Biochemist: The target is a rhodanese domain-containing protein from Rhodocyclales, possibly just one domain of it: MSKSSHDLVVEAKNLIQEVSLEGARQLIQDGAVVLDVREPEEFSAGHVPGAMNIPRGLLEFKLASVPELNDPNRPILVYCKTSGRAALATAVMQVMGVSSAVSLTGGFDAWVGGGLPVDQPAAIDFE

The starting binder is a nanobody, numbered sequentially along its chain: QVQLVESGGGLVQAGGSLRLSCTASGRTLSNYWMAWFRQAPGKERDRVSAINPNGNLTWYHDSVKGRFTISRDNAKNTVYLQMNSLKPEDTAVYYCAATKEYVGNNEDKYDYWGQGTQVTVSS

This is the structural model for those sequences.
């Protein structure tokens, strides 16, 4: 009997801290590291200002080598397009000893839908 | 009807330690973010530390990093601030506050506030 990706995301969400869009803005004002776990092409097309990009599939292998993600007193705001990849990323970060990570409810879609600034809008036309 | 009551304040010599407690009544705050604020004479109130509902995510103001530790015991509906290596500039009234959503230093968004406890650090 196998678990679906949805099942894994639900389990992850039971273990992690999520924040609303307003909470995310406050964390950024508090100096949070913003971690975009989307694919590089998604990141290049537009991302939260100041975000760093580590694709979800590489995260476990790169986490220890990124000093900004290893300060226990510095919050980490994790986001993806919506919430699934970010929830899985945040859960694994906790297991790996990075307990300061929180996941943005609604992801980049919520950020854009809320009219917030988007950095590095590459000239990628999404018609 | 919800009350936050701080305790553990007092007078202490520089280099000393104090442990503040904040106990809630009237509502279980285990799903709330908890924060400690302080207000020194003639200064604005400022956030010192915060802790998420599960207790596994903490934040500290730069001026207290490495010296202060926030923790919580949800079974006792209580949050703590362990203050070590105290300095005269830590002298302030310390307030406990609670909020359902993370709101950072945005004082107007906190749902509940304690009455405060005085901490005085003598040189």
């Amino acid at each position: 009997m196998s678990k679906s990706s949805h099942d894994l995301v639900v389990e992850a969400k039971n273990l992690i801290q999520e924040v609303s869009l307003e909470g995310a803005r406050q964390l950024i004002q508090d100096g949070a590291v913003v971690l975009d776990v989307r694919e590089p092409e998604e990141f290049s097309a537009g991302h939260v200002p100041g975000a760093m990009n580590i694709p979800r599939g590489l995260l476990e292998f790169k986490l220890a080598s990124v000093p900004e993600l290893n300060d226990p007193n510095r919050p980490i705001l994790v986001y993806c397009k919506t919430s699934g990849r970010a929830a899985l990323a945040t859960a694994v970060m906790q297991v790996m000893g990075v307990s300061s990570a929180v996941s943005l409810t609604g992801g980049f879609d919520a950020w854009v839908g809320g009219g917030l600034p988007v950095d590095q809008p590459a000239a990628i036309d999404f018609e | 009807q919800v009350q936050l009551v701080e305790s553990g304040g007092g007078l202490v010599q520089a280099g000393g330690s104090l442990r503040l407690s904040c106990t809630a009544s009237g509502r279980t705050l285990s799903n709330y973010w908890m924060a400690w604020f302080r207000q020194a004479p003639g200064k604005e109130r400022d956030r010192v530390s915060a802790i998420n509902p599960n207790g596994n995510l903490t934040w500290y103001h730069d001026s207290v990093k490495g010296r202060f530790t926030i923790s919580r015991d949800n079974a006792k509906n209580t949050v703590y601030l362990q203050m070590n290596s105290l300095k005269p500039e830590d002298t302030a009234v310390y307030y406990c506050a609670a909020t359902k959503e993370y709101v950072g230093n945005n004082e107007d968004k906190y749902d509940y506030w304690g009455q405060g406890t005085q901490v005085t650090v003598s040189s």

Where do they meet?

Structural biologist: The target offers Gln17 on a strand, a helix bearing Gly23, Gln26, Leu27 and Asp30, and neighbouring loops. The binder's Trp33 in CDR1 lies against that Gln17, and Asn52 in CDR2 hydrogen-bonds to it. Its Tyr102 in CDR3 rests on the helix and hydrogen-bonds to Asp30, which also forms a salt bridge with framework Arg47. Binder Leu57 and Lys65 meet the target's loop residues Ser100 and Asn73, respectively. All structures and binding outcomes here are computer predictions, not measurements.

Biochemist: Is predicted binding worse or better with Asn52Leu + Tyr102Phe?

Structural biologist: Far worse, with no reliable pose. Leucine cannot reproduce the hydrogen bond to target Gln17, and phenylalanine lacks the hydroxyl to bond with target Asp30. Either change could be responsible. The starting design remains the incumbent, our best so far.

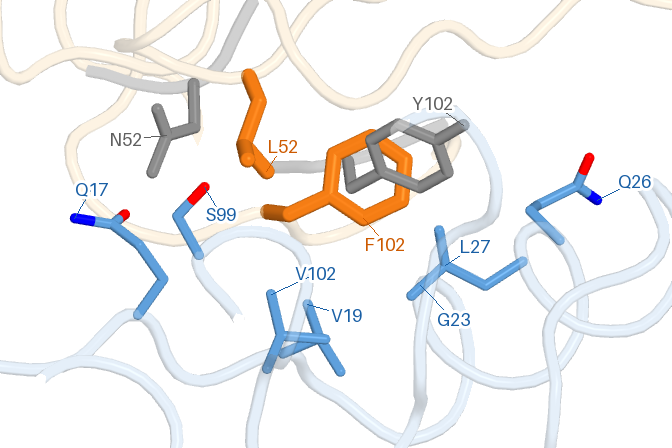
Tyr102Phe and Asn52Leu near target Gln17, Gln26 and Leu27, with old side chains gray, new ones orange and target residues blue. Here and below, any dashes link polar atoms that lie close in one sampled model; some don't hold up in repeat predictions, and the text doesn't count them.

Biochemist: Is the interaction likely to be reinforced by Asn52Ile + Glu101Asn?

Structural biologist: No, likely badly undermined, and no convincing complex emerges. Isoleucine puts a branched hydrocarbon where an amide bonded to target Gln17. Binder Glu101, in CDR3, only grazes target Ser20, so position 52 is the more obvious suspect, though the two effects cannot be separated.

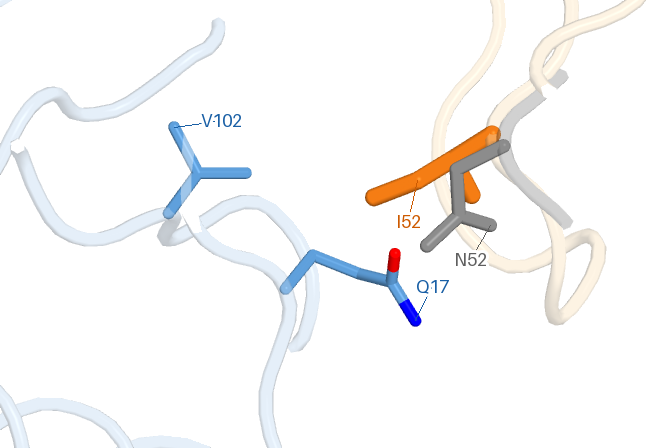
Asn52Ile beside target Gln17 and Val102.

Biochemist: A colleague expects Trp33Val + Asn106Thr to bind more poorly than the incumbent. Is that so?

Structural biologist: Yes, much more poorly in the prediction, with no dependable placement. Valine probably cannot replace the broad ring covering target Gln17. Binder Asn106, in CDR3, only brushes target Glu22 and Gln26, but its substitution may contribute.

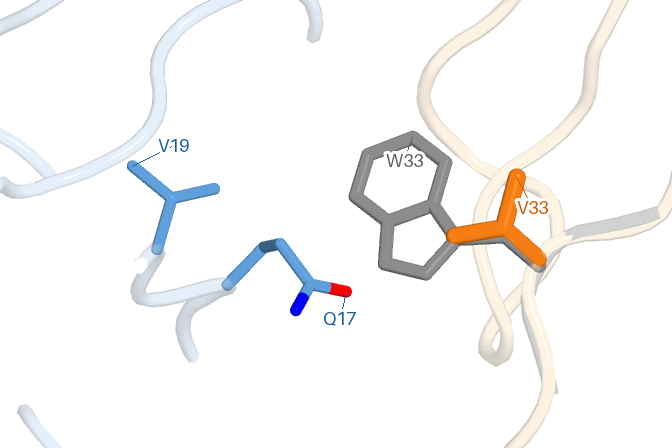
Trp33Val, laid onto the earlier design's pose, with target Gln17 and Val19.

Biochemist: Does Leu57Pro + Tyr102Trp make modelled binding worse or better?

Structural biologist: Far worse, and the pose is uncertain. Proline removes the leucine side chain lying on target Ser100 and constrains the CDR2 backbone, while tryptophan asks the target helix to accommodate a larger ring. Either might disturb the fit.

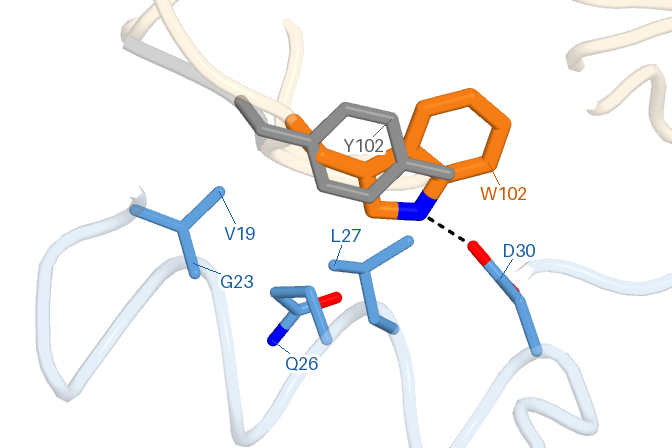
Tyr102Trp by target Gly23, Gln26, Leu27 and Asp30.

Biochemist: Should we expect Asn52Asp + Asn56Asp + Tyr102Ile to strengthen the interaction?

Structural biologist: No, to weaken it greatly; no trustworthy pose is found. CDR2 gains two negative charges, one at the target Gln17 contact and one where the binder skims target Gln94 and Ser99. Isoleucine also gives up tyrosine's ring and its bond to target Asp30. The blame cannot be apportioned.

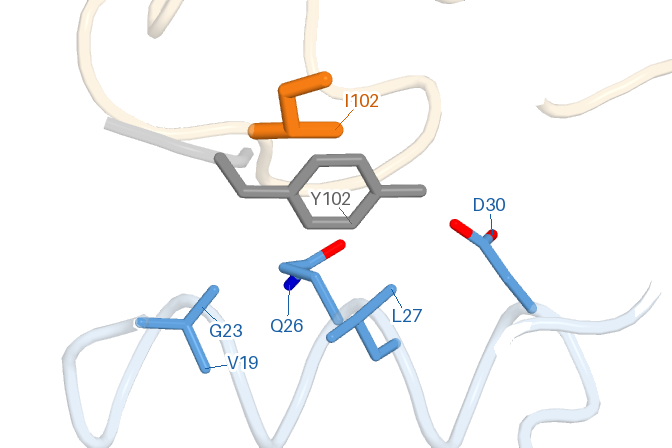
Tyr102Ile, laid onto the earlier design's pose, facing target Gln26, Leu27 and Asp30.

Biochemist: My colleague thinks Asn52Gln + Tyr102Trp + Asn106Met is a poorer binder than the incumbent. Do the predictions agree?

Structural biologist: Yes, it is predicted to be weaker. The binder's Trp102 still lies on the helix and hydrogen-bonds to target Asp30, and Met106 now rests against target Glu22 and Gln26. But the longer Gln52 loses the bond to target Gln17 and makes only glancing contacts. So tryptophan can fit at 102, and added packing does not guarantee a gain. The starting design stays.

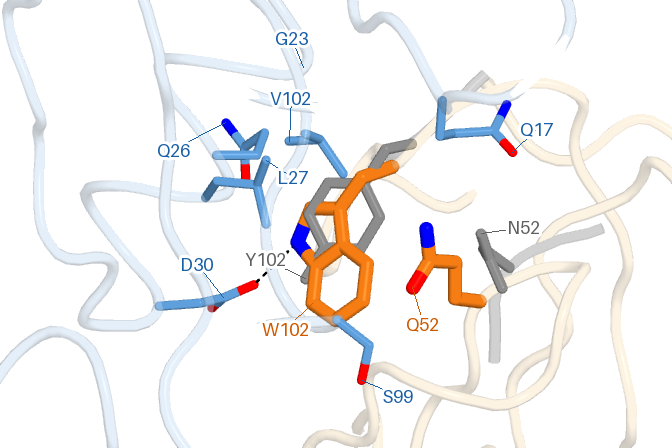
Tyr102Trp and Asn52Gln with target Gln17, Gln26, Leu27 and Asp30.

Biochemist: Is computed binding worse or better with Leu57Met + Trp59Ile + Tyr102Asn?

Structural biologist: Much worse, without a credible pose. Two aromatic side chains go at once: binder Trp59 in CDR2, lightly touching target Asp30, and Tyr102 on the helix. Smaller replacements may leave that surface uncovered. Methionine's effect by target Ser100 cannot be judged separately.

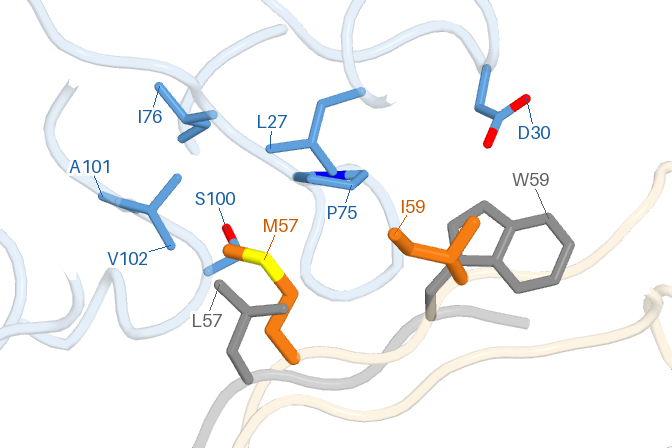
Leu57Met and Trp59Ile near target Leu27, Asp30, Pro75 and Ser100.

Biochemist: Is Leu57Val + Val103Leu likely to reinforce the interaction?

Structural biologist: Yes, likely reinforced, and this mutant becomes the incumbent. Binder Val57 keeps the contact with target Ser100 and adds the target's Val102, a suitable hydrophobic partner. Position 103 in CDR3 only skims target Gln26, before and after. Elsewhere, binder Asn52 now packs against target Gln17, and Trp59 hydrogen-bonds to the backbone of target Asp30. CDR2 seems to settle more closely, though neither substitution earns sole credit.

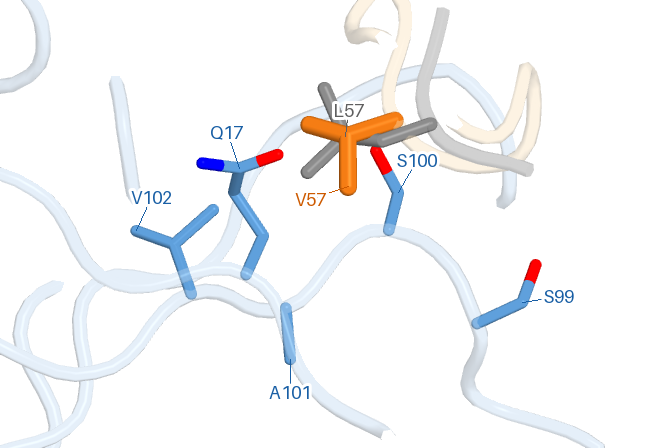
Leu57Val with target Ser100 and Val102.

Biochemist: Is my colleague justified in expecting Thr58Lys to bind more poorly than this incumbent?

Structural biologist: No, it is predicted to bind more strongly, and the lysine is carried forward. Both residues hydrogen-bond to target Ser100 through the CDR2 backbone, which may be why the side chain can change. The gain belongs to this lone substitution, but the contacts do not explain it.

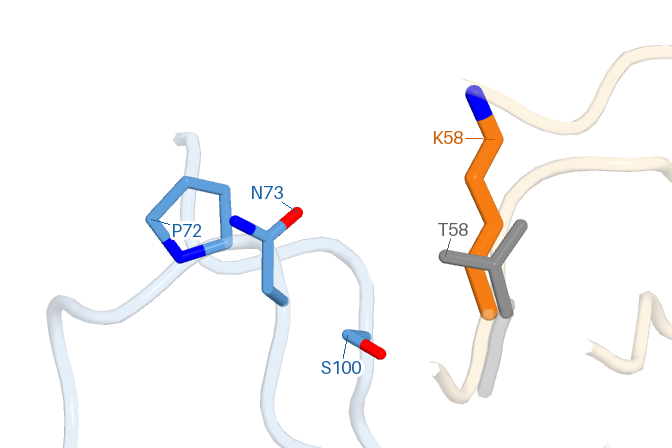
Thr58Lys near target Pro72, Asn73 and Ser100.

Biochemist: Worse or better in the model with Trp59Phe + Tyr102Glu + Asn105Ala?

Structural biologist: Far worse, and the binder has no settled position. In the incumbent, Trp59 lies against target Asp30 and Pro75, and phenylalanine lacks the ring NH to bond with that aspartate's backbone. Glutamate at 102 would bring negative charge toward the same aspartate. Binder Asn105, in CDR3, only grazes target Gln26, so I suspect the other two.

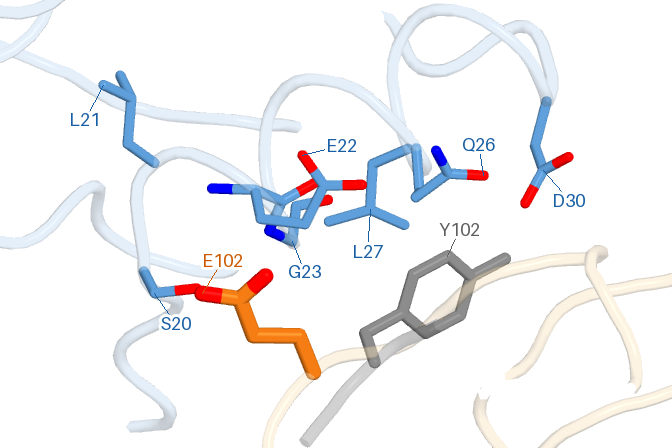
Tyr102Glu, laid onto the earlier design's pose, with target Gln26, Leu27 and Asp30.

Biochemist: Would Asn56Gly + Val57Leu + Leu103Ser be expected to reinforce the interaction?

Structural biologist: Yes, likely reinforced, and all three enter the incumbent. The restored Leu57 reaches target Pro75 as well as Ser100 and Val102, while Ser103 still just brushes target Gln26. Binder Pro53 now rests on target Gln17. Two hydrogen bonds disappear: binder Asn56 to the backbone of target Ser99, and binder Asn52 to target Gln17. Perhaps glycine lets CDR2 adjust and trade those bonds for packing. Evidently neither bond is indispensable, and valine at 57 is not required.

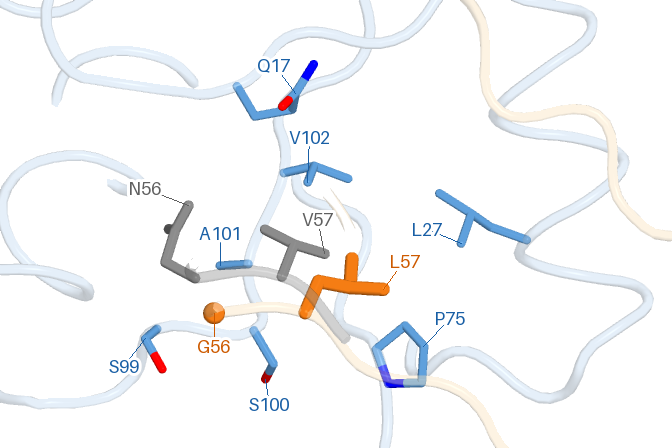
Val57Leu and Asn56Gly by target Pro75, Ser99, Ser100 and Val102.

Biochemist: Is it true, as my colleague suspects, that Leu57Phe binds more poorly than the incumbent?

Structural biologist: Yes, the predicted loss is large. The ring keeps target Pro75 and Ser100 and reaches Leu27, but gives up the target's Val102. Binder Trp59 also loses its bond to the backbone of target Asp30, and framework Tyr60 its contact with target Asn73. Since nothing else is substituted, I infer that the ring is too bulky here and displaces its neighbours.

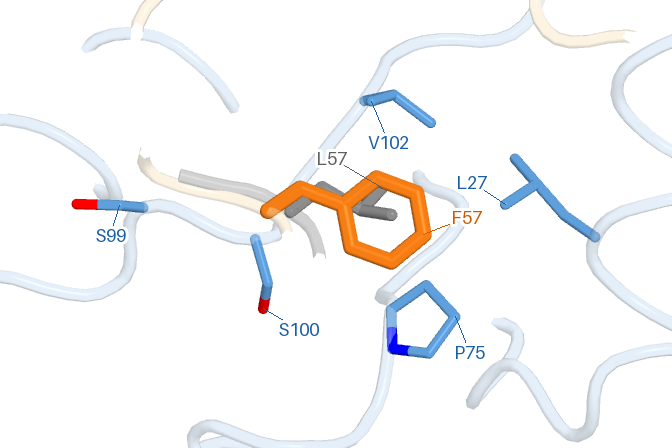
Leu57Phe among target Leu27, Pro75, Ser100 and Val102.

Biochemist: Does predicted binding get worse or better with Asn52Phe + Gly56Leu + Tyr102Asp?

Structural biologist: Far worse, with no reliable complex. Binder Asn52 and Gly56 only lightly touch the target, at Gln17 and at Ser99 and Ser100 respectively, but larger side chains could crowd CDR2. Aspartate at 102 also abandons the aromatic packing and may repel target Asp30. Any of these could suffice.

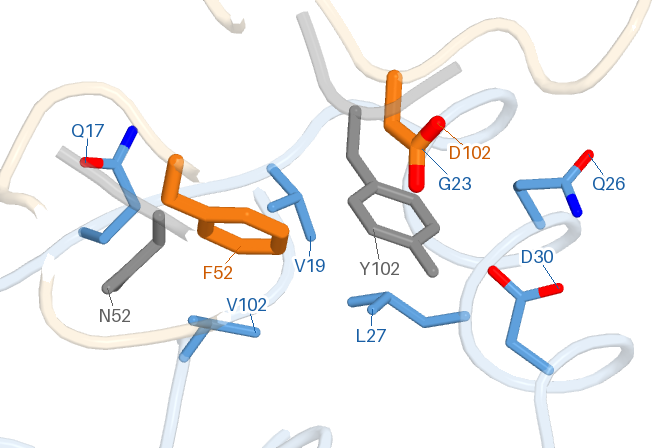
Tyr102Asp and Asn52Phe near target Gln17, Gln26, Leu27 and Asp30.

Biochemist: Is the interaction likely to gain from Trp33Tyr + Asn52Tyr + Glu101Leu?

Structural biologist: No, it likely suffers greatly, and no pose is convincing. Both tyrosines alter the surface facing target Gln17, one shrinking a ring and the other adding one. Leucine cannot keep the hydrogen bond that the incumbent's Glu101 makes to target Ser20. Their separate effects are unknown.

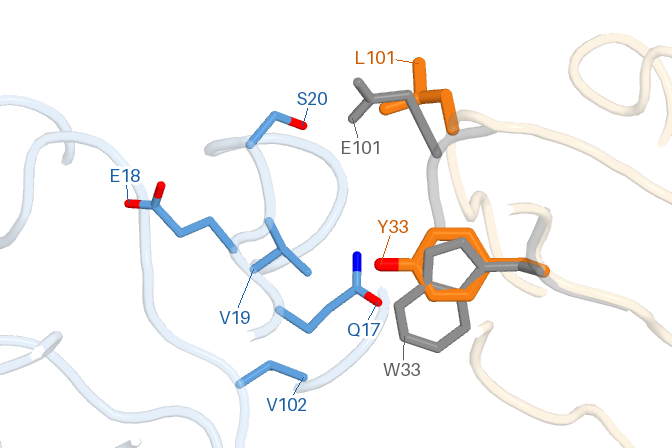
Glu101Leu and Trp33Tyr, laid onto the earlier design's pose, with target Gln17 and Ser20.

Biochemist: My colleague expects poorer binding from Asn106Asp than from the incumbent. What is your reading?

Structural biologist: Predicted binding is comparable, so the incumbent stays. The asparagine only grazes target Gln26, and the aspartate makes no lasting contact, suggesting that this position contributes little.

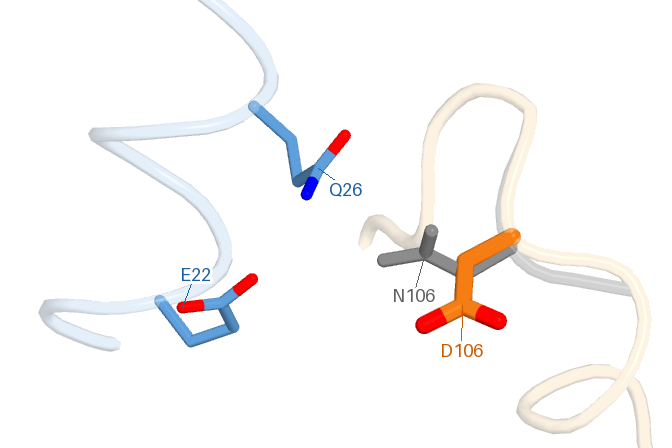
Asn106Asp near target Glu22 and Gln26.

Biochemist: Which design is best overall?

Structural biologist: The one carrying Asn56Gly + Thr58Lys + Val103Ser relative to the start, with leucine back at 57. Its interface is confidently modelled, and its predicted binding is far better than the starting design's. Its sequence is: QVQLVESGGGLVQAGGSLRLSCTASGRTLSNYWMAWFRQAPGKERDRVSAINPNGGLKWYHDSVKGRFTISRDNAKNTVYLQMNSLKPEDTAVYYCAATKEYSGNNEDKYDYWGQGTQVTVSS

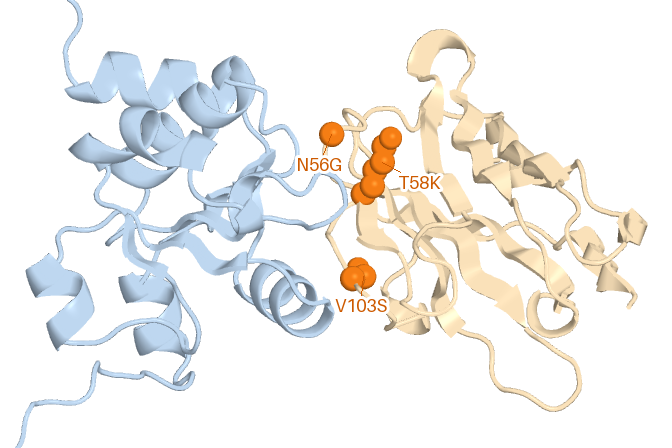
The whole final complex, target pale blue and binder pale orange, with side chains that differ from the start as orange spheres.

Biochemist: What does this target want from a binder?

Structural biologist: The predictions favor surrounding target Asp30 with a salt bridge from binder Arg47 and hydrogen bonds from aromatic Trp59 and Tyr102, the tyrosine also covering target Gln26 and Leu27. They favor a medium-sized aliphatic side chain at binder 57, against target Pro75, Ser100 and Val102, with glycine before it and lysine after it. Binder Trp33 and Pro53 cover target Gln17, Glu101 supplies a polar partner for target Ser20, and Tyr60 rests on target Asn73. Binder positions 103 and 106 look more permissive.

The clearest thing to avoid is phenylalanine at 57. The predictions also discourage replacing the binder's Trp33, Asn52, Trp59, Glu101 or Tyr102, including putting an acid at 102 beside target Asp30. Those substitutions only ever appear in combinations, so each individual warning is less certain.